The target is a Pseudomonas immunity protein of the pyocin S6 family. Its site combines aromatic residues on strands with acidic loops.

Target sequence: MSKPNLPIPVEQPQNKEAISMFLWISGFLPGDNKDDSLKYELNVPREFERKVLDTLGWTDLENSPEGDWLLNTMQVQQIAKIVGESLPEDLDLFIGVTA

Starting binder, a 90-residue minibinder: SLNFTPEQKRKRRRYFKRMLVIQLAKAYSAAKGGEVSDAEKDRFNEYAQIAADVLEAIYDAVGDDGLSDEIIERIIEILVPIVLPILLNN

The binder's first helix lies against the target's W24, F28 and F94, with basic side chains reaching the target's D36, D68 and D92. Its second helix meets the target's loop from D36 to L38. None of these binders has been made or assayed, so every structure and outcome is computed. Each candidate carries swaps in the binder and is compared with the working design, the best so far.

## Positions 14 and 42

What do R14->L and D42->Y do to binding? Predicted binding suffers badly. On helix 1, R14 hydrogen-bonds to the target's L29 and G31 backbone and pairs with its D36, which leucine cannot do. On helix 2, D42 only grazes the target's S37. Neither replacement holds a contact, and the binder sits differently.

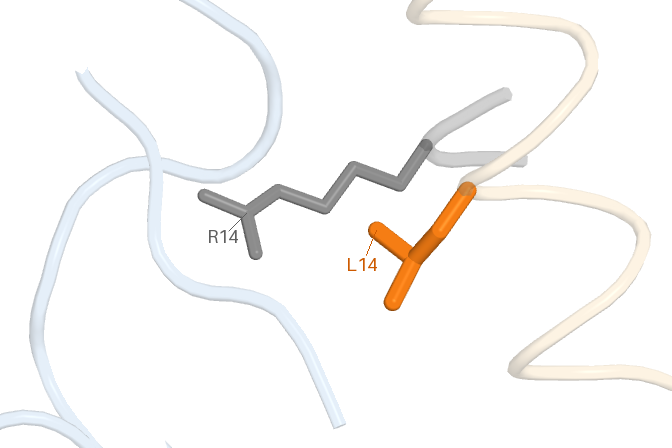
R14->L, old binder overlaid on the new pose, with the old side chain gray, the new orange, and no target residue (blue in close-ups) near enough to draw. Only one of the repeated predictions is pictured each time, with dashes for its possible hydrogen bonds; only those that persist from model to model count as bonds in the text.

## Position 11

Does K11->E give the target a stronger partner? Yes, a stronger one is predicted, and it becomes the working design. Neither side chain at this helix 1 position steadily touches the target, and the binder's R14 actually loses its bonds to the target's L29 and D36. The contacts do not explain the gain.

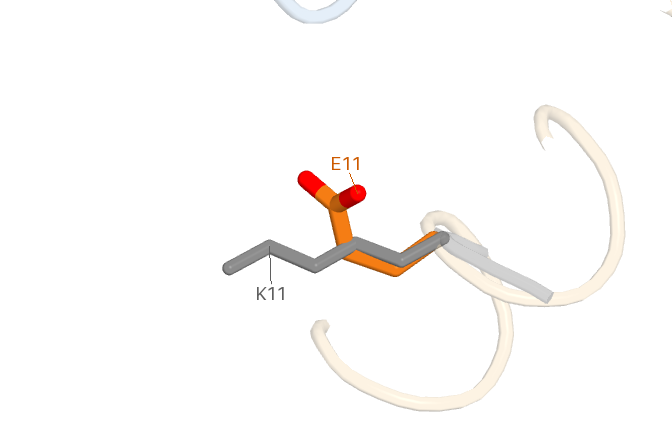
K11->E, with no target residue near enough to draw.

## Positions 22, 41 and 42

Do I22->V, K41->Y and D42->T help or hurt? They are predicted to hurt greatly, and no reliable complex emerges. Valine shortens a side chain nestled among the target's W24, F28 and F94, while tyrosine removes a salt bridge to its E41. We cannot apportion the blame.

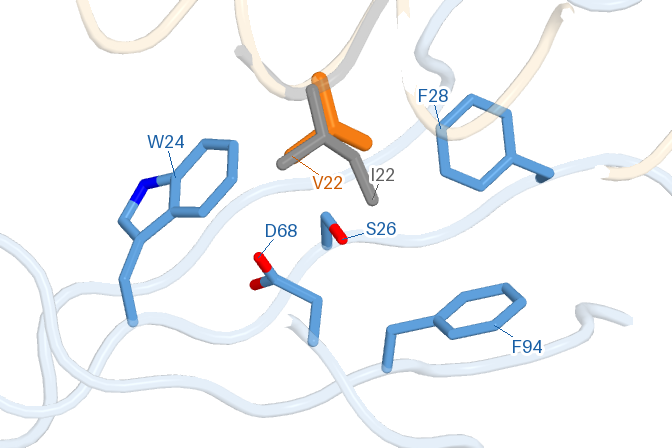
I22->V, overlaid on the earlier pose beside target W24, F28 and F94.

## Positions 14, 22 and 41

Should we worry about R14->Y, I22->R and K41->E? Yes, binding is predicted to worsen sharply, with no dependable placement. Plausibly, arginine suits the aromatic patch poorly, glutamate repels the target's E41, and tyrosine cannot keep the hydrogen bond to its G31.

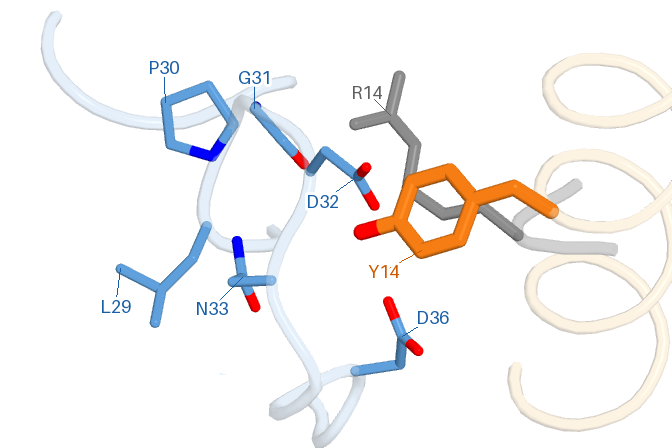
R14->Y, overlaid on the earlier pose beside target L29, G31 and D36.

## Positions 41, 49 and 59

How do K41->L, Q49->M and Y59->F compare with the working design? They are predicted to outperform it, and all three helix 2 swaps carry forward. Leucine gives up the salt bridge to the target's E41, methionine settles against its D36 and S37, and F59 makes no lasting contact. The binder shifts, bringing its F44 and N45 onto the target's L38. A better-seated helix may be the reason.

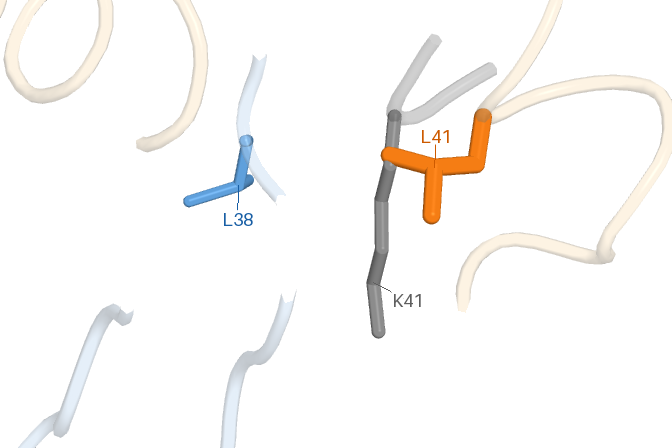
K41->L beside target L38, old binder overlaid on the new pose.

## Position 22

What is the effect of I22->V alone? Modelled binding suffers greatly. Isoleucine touches the target's W24, F28, D68 and F94; valine reaches only the first two. The binder's R18 and M19 also slip off the target's F94, suggesting that one methyl group helps seat this whole stretch.

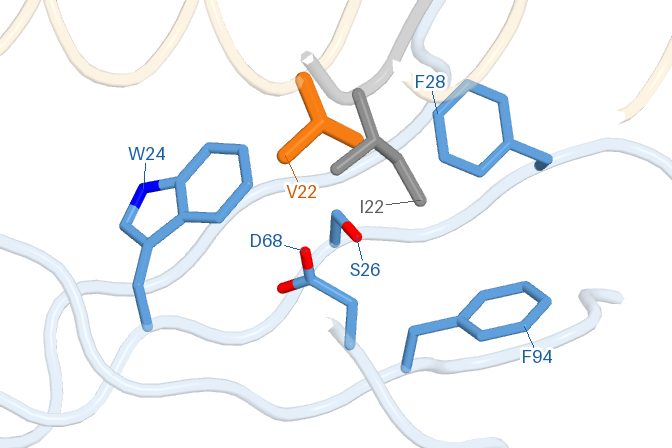
I22->V beside target W24, F28, D68 and F94.

## Positions 17, 23 and 41

Would K17->L, Q23->L and L41->V make a stronger partner? No, the prediction is a far weaker one. The binder changes pose, with its V41 now against the target's L70 and N72. Q23 contributed little contact, so losing the salt bridge from K17 to the target's D36 is a plausible, though unisolated, cause.

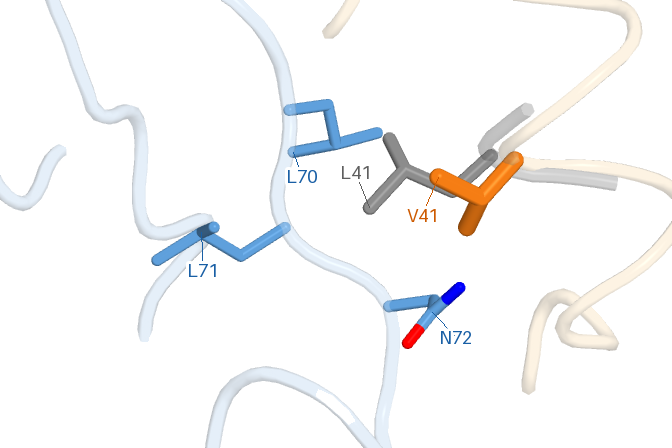
L41->V beside target L70 and N72, old binder overlaid on the new pose.

## Positions 14, 17 and 45

Is combining R14->Y, K17->R and N45->I helpful or harmful? Very harmful, by prediction, and the binder finds no convincing pose. Position 17 keeps its charge, but the other swaps remove side chains that hydrogen-bond to the target's backbone at G31 and L38, which may be the cost.

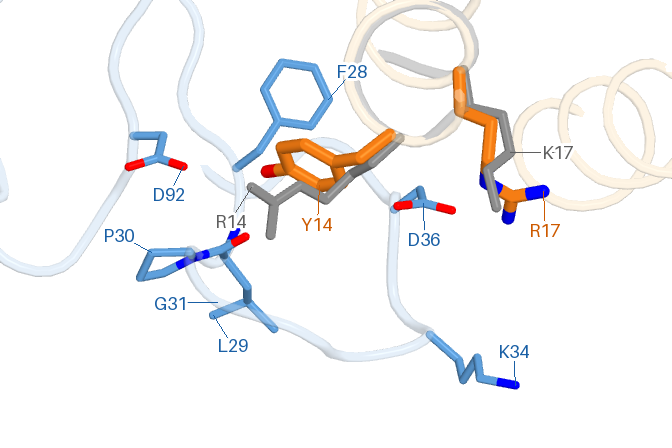
R14->Y and K17->R, overlaid on the earlier pose beside target G31 and D36.

## Positions 18 and 49

Are R18->I and M49->Q cause for concern? No, they are expected to enhance binding, and both join the working design. I18 keeps arginine's packing on the target's F28 and F94, while the binder's R14 takes over the bonds to its L29 backbone and D92. The restored Q49 hydrogen-bonds to the target's D36, both backbone and side chain. The labour seems better divided, though neither swap is tested alone.

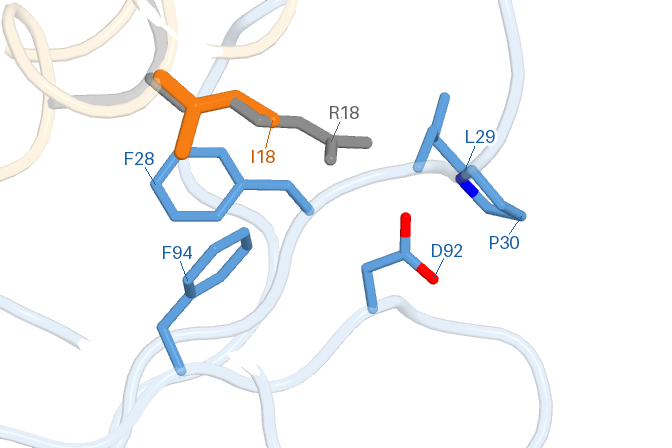
R18->I beside target F28, L29, D92 and F94.

## Position 26

How does K26->D measure up? It roughly matches the working design in predicted binding and is not kept. Lysine, on helix 1, rests on the target's W24 and T98 and bonds to its D68 and V97 backbone. Aspartate instead meets the target's G31 in another pose, so the tie does not show that lysine is dispensable in the original one.

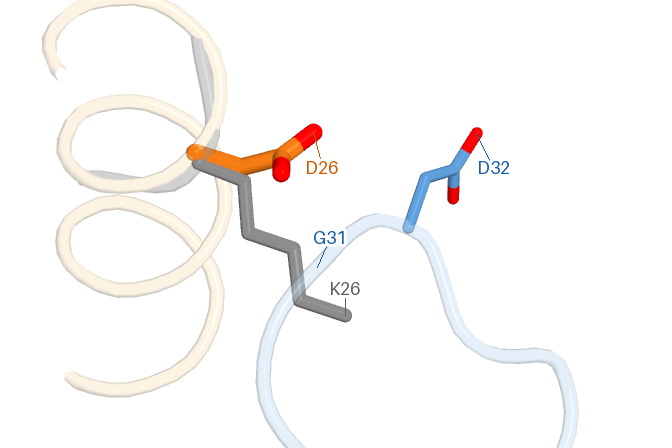
K26->D beside target G31 and D32, old binder overlaid on the new pose.

## Positions 14 and 30

How does binding respond to R14->Q and A30->G? It is predicted to suffer heavily, with no trustworthy pose. Glutamine cannot form arginine's salt bridge to the target's D92. Alanine merely brushes the target's A99, but glycine may loosen helix 1.

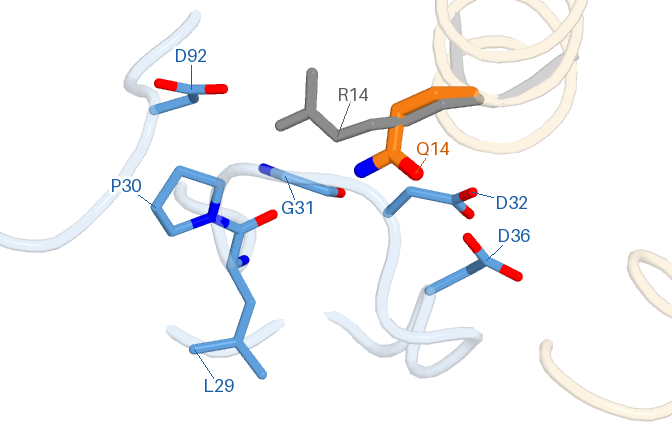
R14->Q, overlaid on the earlier pose beside target L29, G31 and D92.

## Positions 18, 19 and 44

Do I18->Y, M19->E and F44->L offer a stronger partner? No, a much weaker one is predicted. Tyrosine gains a hydrogen bond to the target's L29 backbone, but the binder's R14 loses its own. Glutamate trades packing on the target's F94 for a like charge near its D68, and leucine scarcely reaches its L38. The added contacts apparently cannot repay these losses.

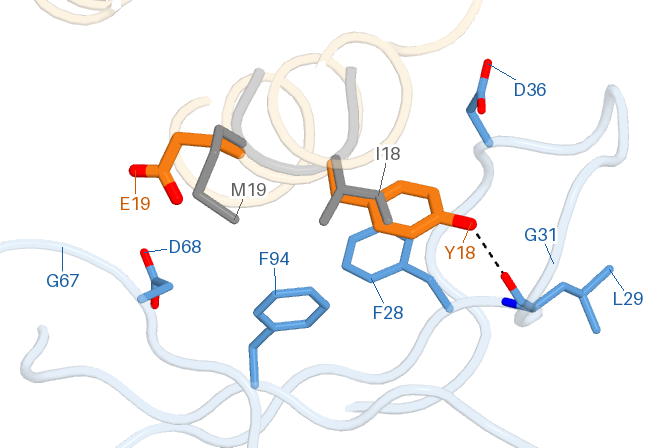
I18->Y and M19->E beside target F28, L29, D68 and F94.

## Positions 10 and 14

Will R10->N and R14->L help or hurt? They hurt severely in the model, leaving no credible complex. These helix 1 arginines pair with the target's D32 and D92 respectively, and neutral replacements presumably release both anchors.

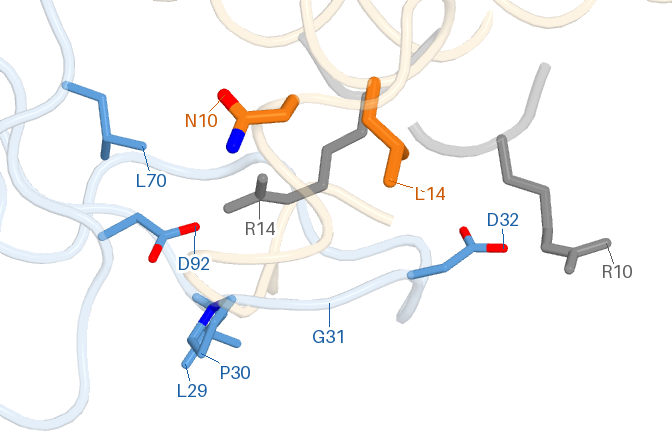
R10->N and R14->L, overlaid on the earlier pose beside target D32 and D92.

## Positions 18 and 44

Need we worry about I18->W and F44->N? Yes, binding is predicted to worsen. In a different pose, tryptophan touches a broad area including the target's P7, P9, W24 and F28, while position 44 leaves its L38 for L70. The large ring may not fit where isoleucine sits.

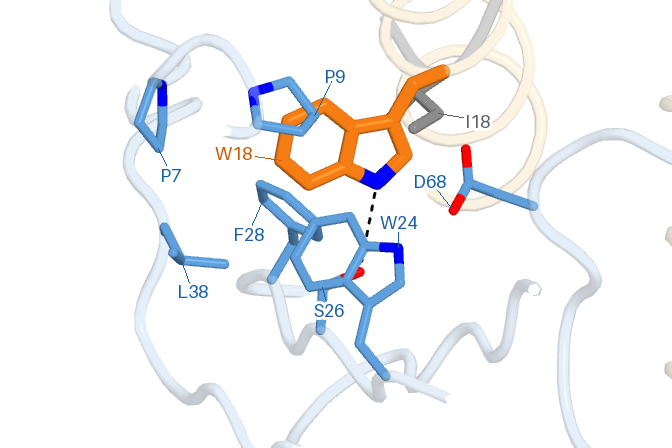
I18->W beside target P7, P9, W24 and F28, old binder overlaid on the new pose.

## Positions 21 and 22

Where do V21->I and I22->L stand against the working design? They are predicted to underperform it. Both keep their partners, including the target's F28, yet the binder's R10 loses its salt bridge to the target's D32, and its F44 leaves the target's L38. Small changes of shape may be nudging the whole binder.

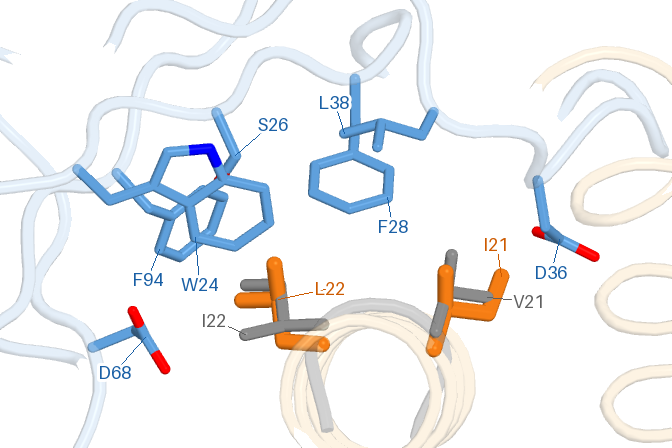
V21->I and I22->L beside target W24, F28, D36 and F94.

## Positions 44 and 49

What follows from F44->Q and Q49->E? Computed binding suffers. Glutamine hardly touches the target's L38, where phenylalanine packed. Glutamate cannot donate Q49's hydrogen bonds to the target's D36 and probably repels it; the binder's A52 also loses contact there.

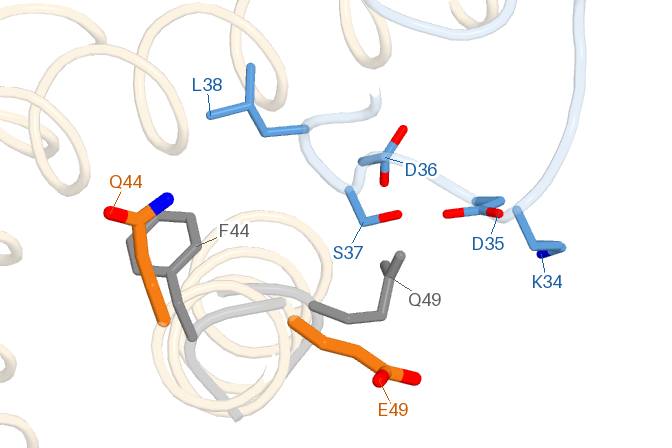
F44->Q and Q49->E beside target D36 and L38.

## Positions 14, 22 and 52

Could R14->F, I22->V and A52->R yield a stronger partner? No, a far weaker one is expected, with no reliable pose. Arginine on helix 2 might seem suited to the target's nearby D36, but any benefit is hidden by the loss of R14's polar bonds and a valine already costly alone.

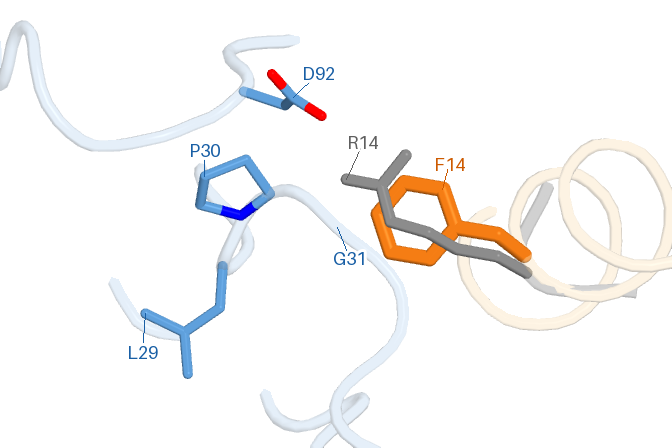
R14->F, overlaid on the earlier pose beside target L29, G31 and D92.

## Position 14

Does R14->Q by itself help or hurt? It is predicted to hurt greatly. The bonds to the target's L29, G31 and D92 vanish, and glutamine just skims its D68 in a different pose. Polarity alone seems insufficient without arginine's reach and charge.

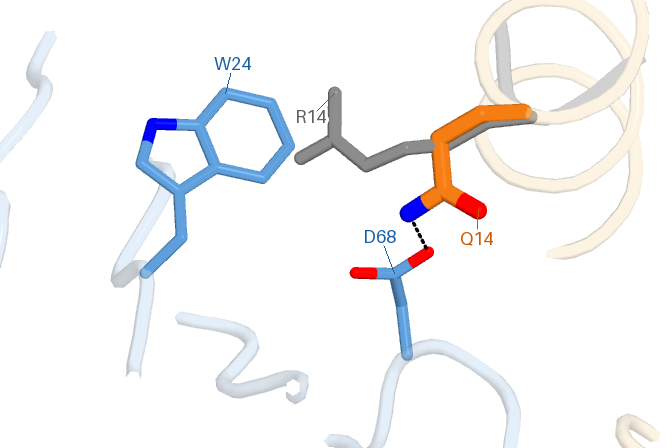
R14->Q beside target W24 and D68, old binder overlaid on the new pose.

## What the target wants

The best design carries K11->E, R18->I, K41->L and Y59->F, with Q49 restored. Its interface is confidently modelled, and its predicted binding is far better than the start's.

Final sequence: SLNFTPEQKRERRRYFKIMLVIQLAKAYSAAKGGEVSDAELDRFNEYAQIAADVLEAIFDAVGDDGLSDEIIERIIEILVPIVLPILLNN

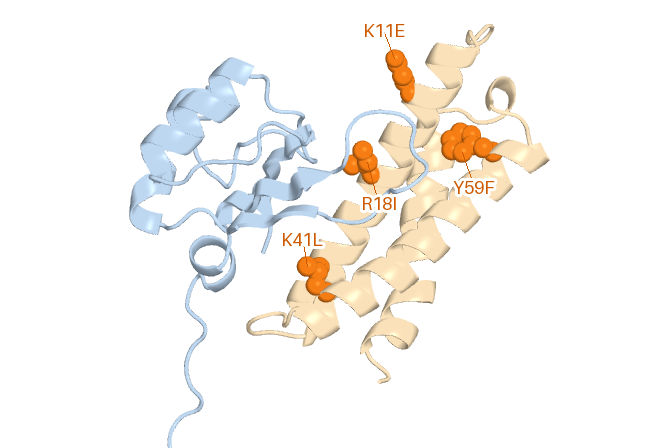
The final complex, target pale blue and binder pale orange, with side chains that differ from the start as orange spheres.

The predictions favor arginine at binder position 14, bonding to the target's loop backbone and D92, and isoleucine at 22, filling the patch formed by the target's W24, F28 and F94. Single swaps support both.

The other preferences rest on combined swaps. On helix 1, the predictions favor moderately sized hydrophobic side chains at 18, 19 and 21, and positive charges at 10 and 17 facing the target's D32 and D36. On helix 2, they favor phenylalanine at 44 against the target's L38, and hydrogen-bonding amides at 45 and 49 along that loop. The binder's K26 makes several contacts, but its necessity is unsettled.

They disfavor replacing R14, shortening I22, putting large rings at 18, and placing acids at 19 or 49, near the target's aspartates. A side chain that gains contacts is worth little if established anchors let go.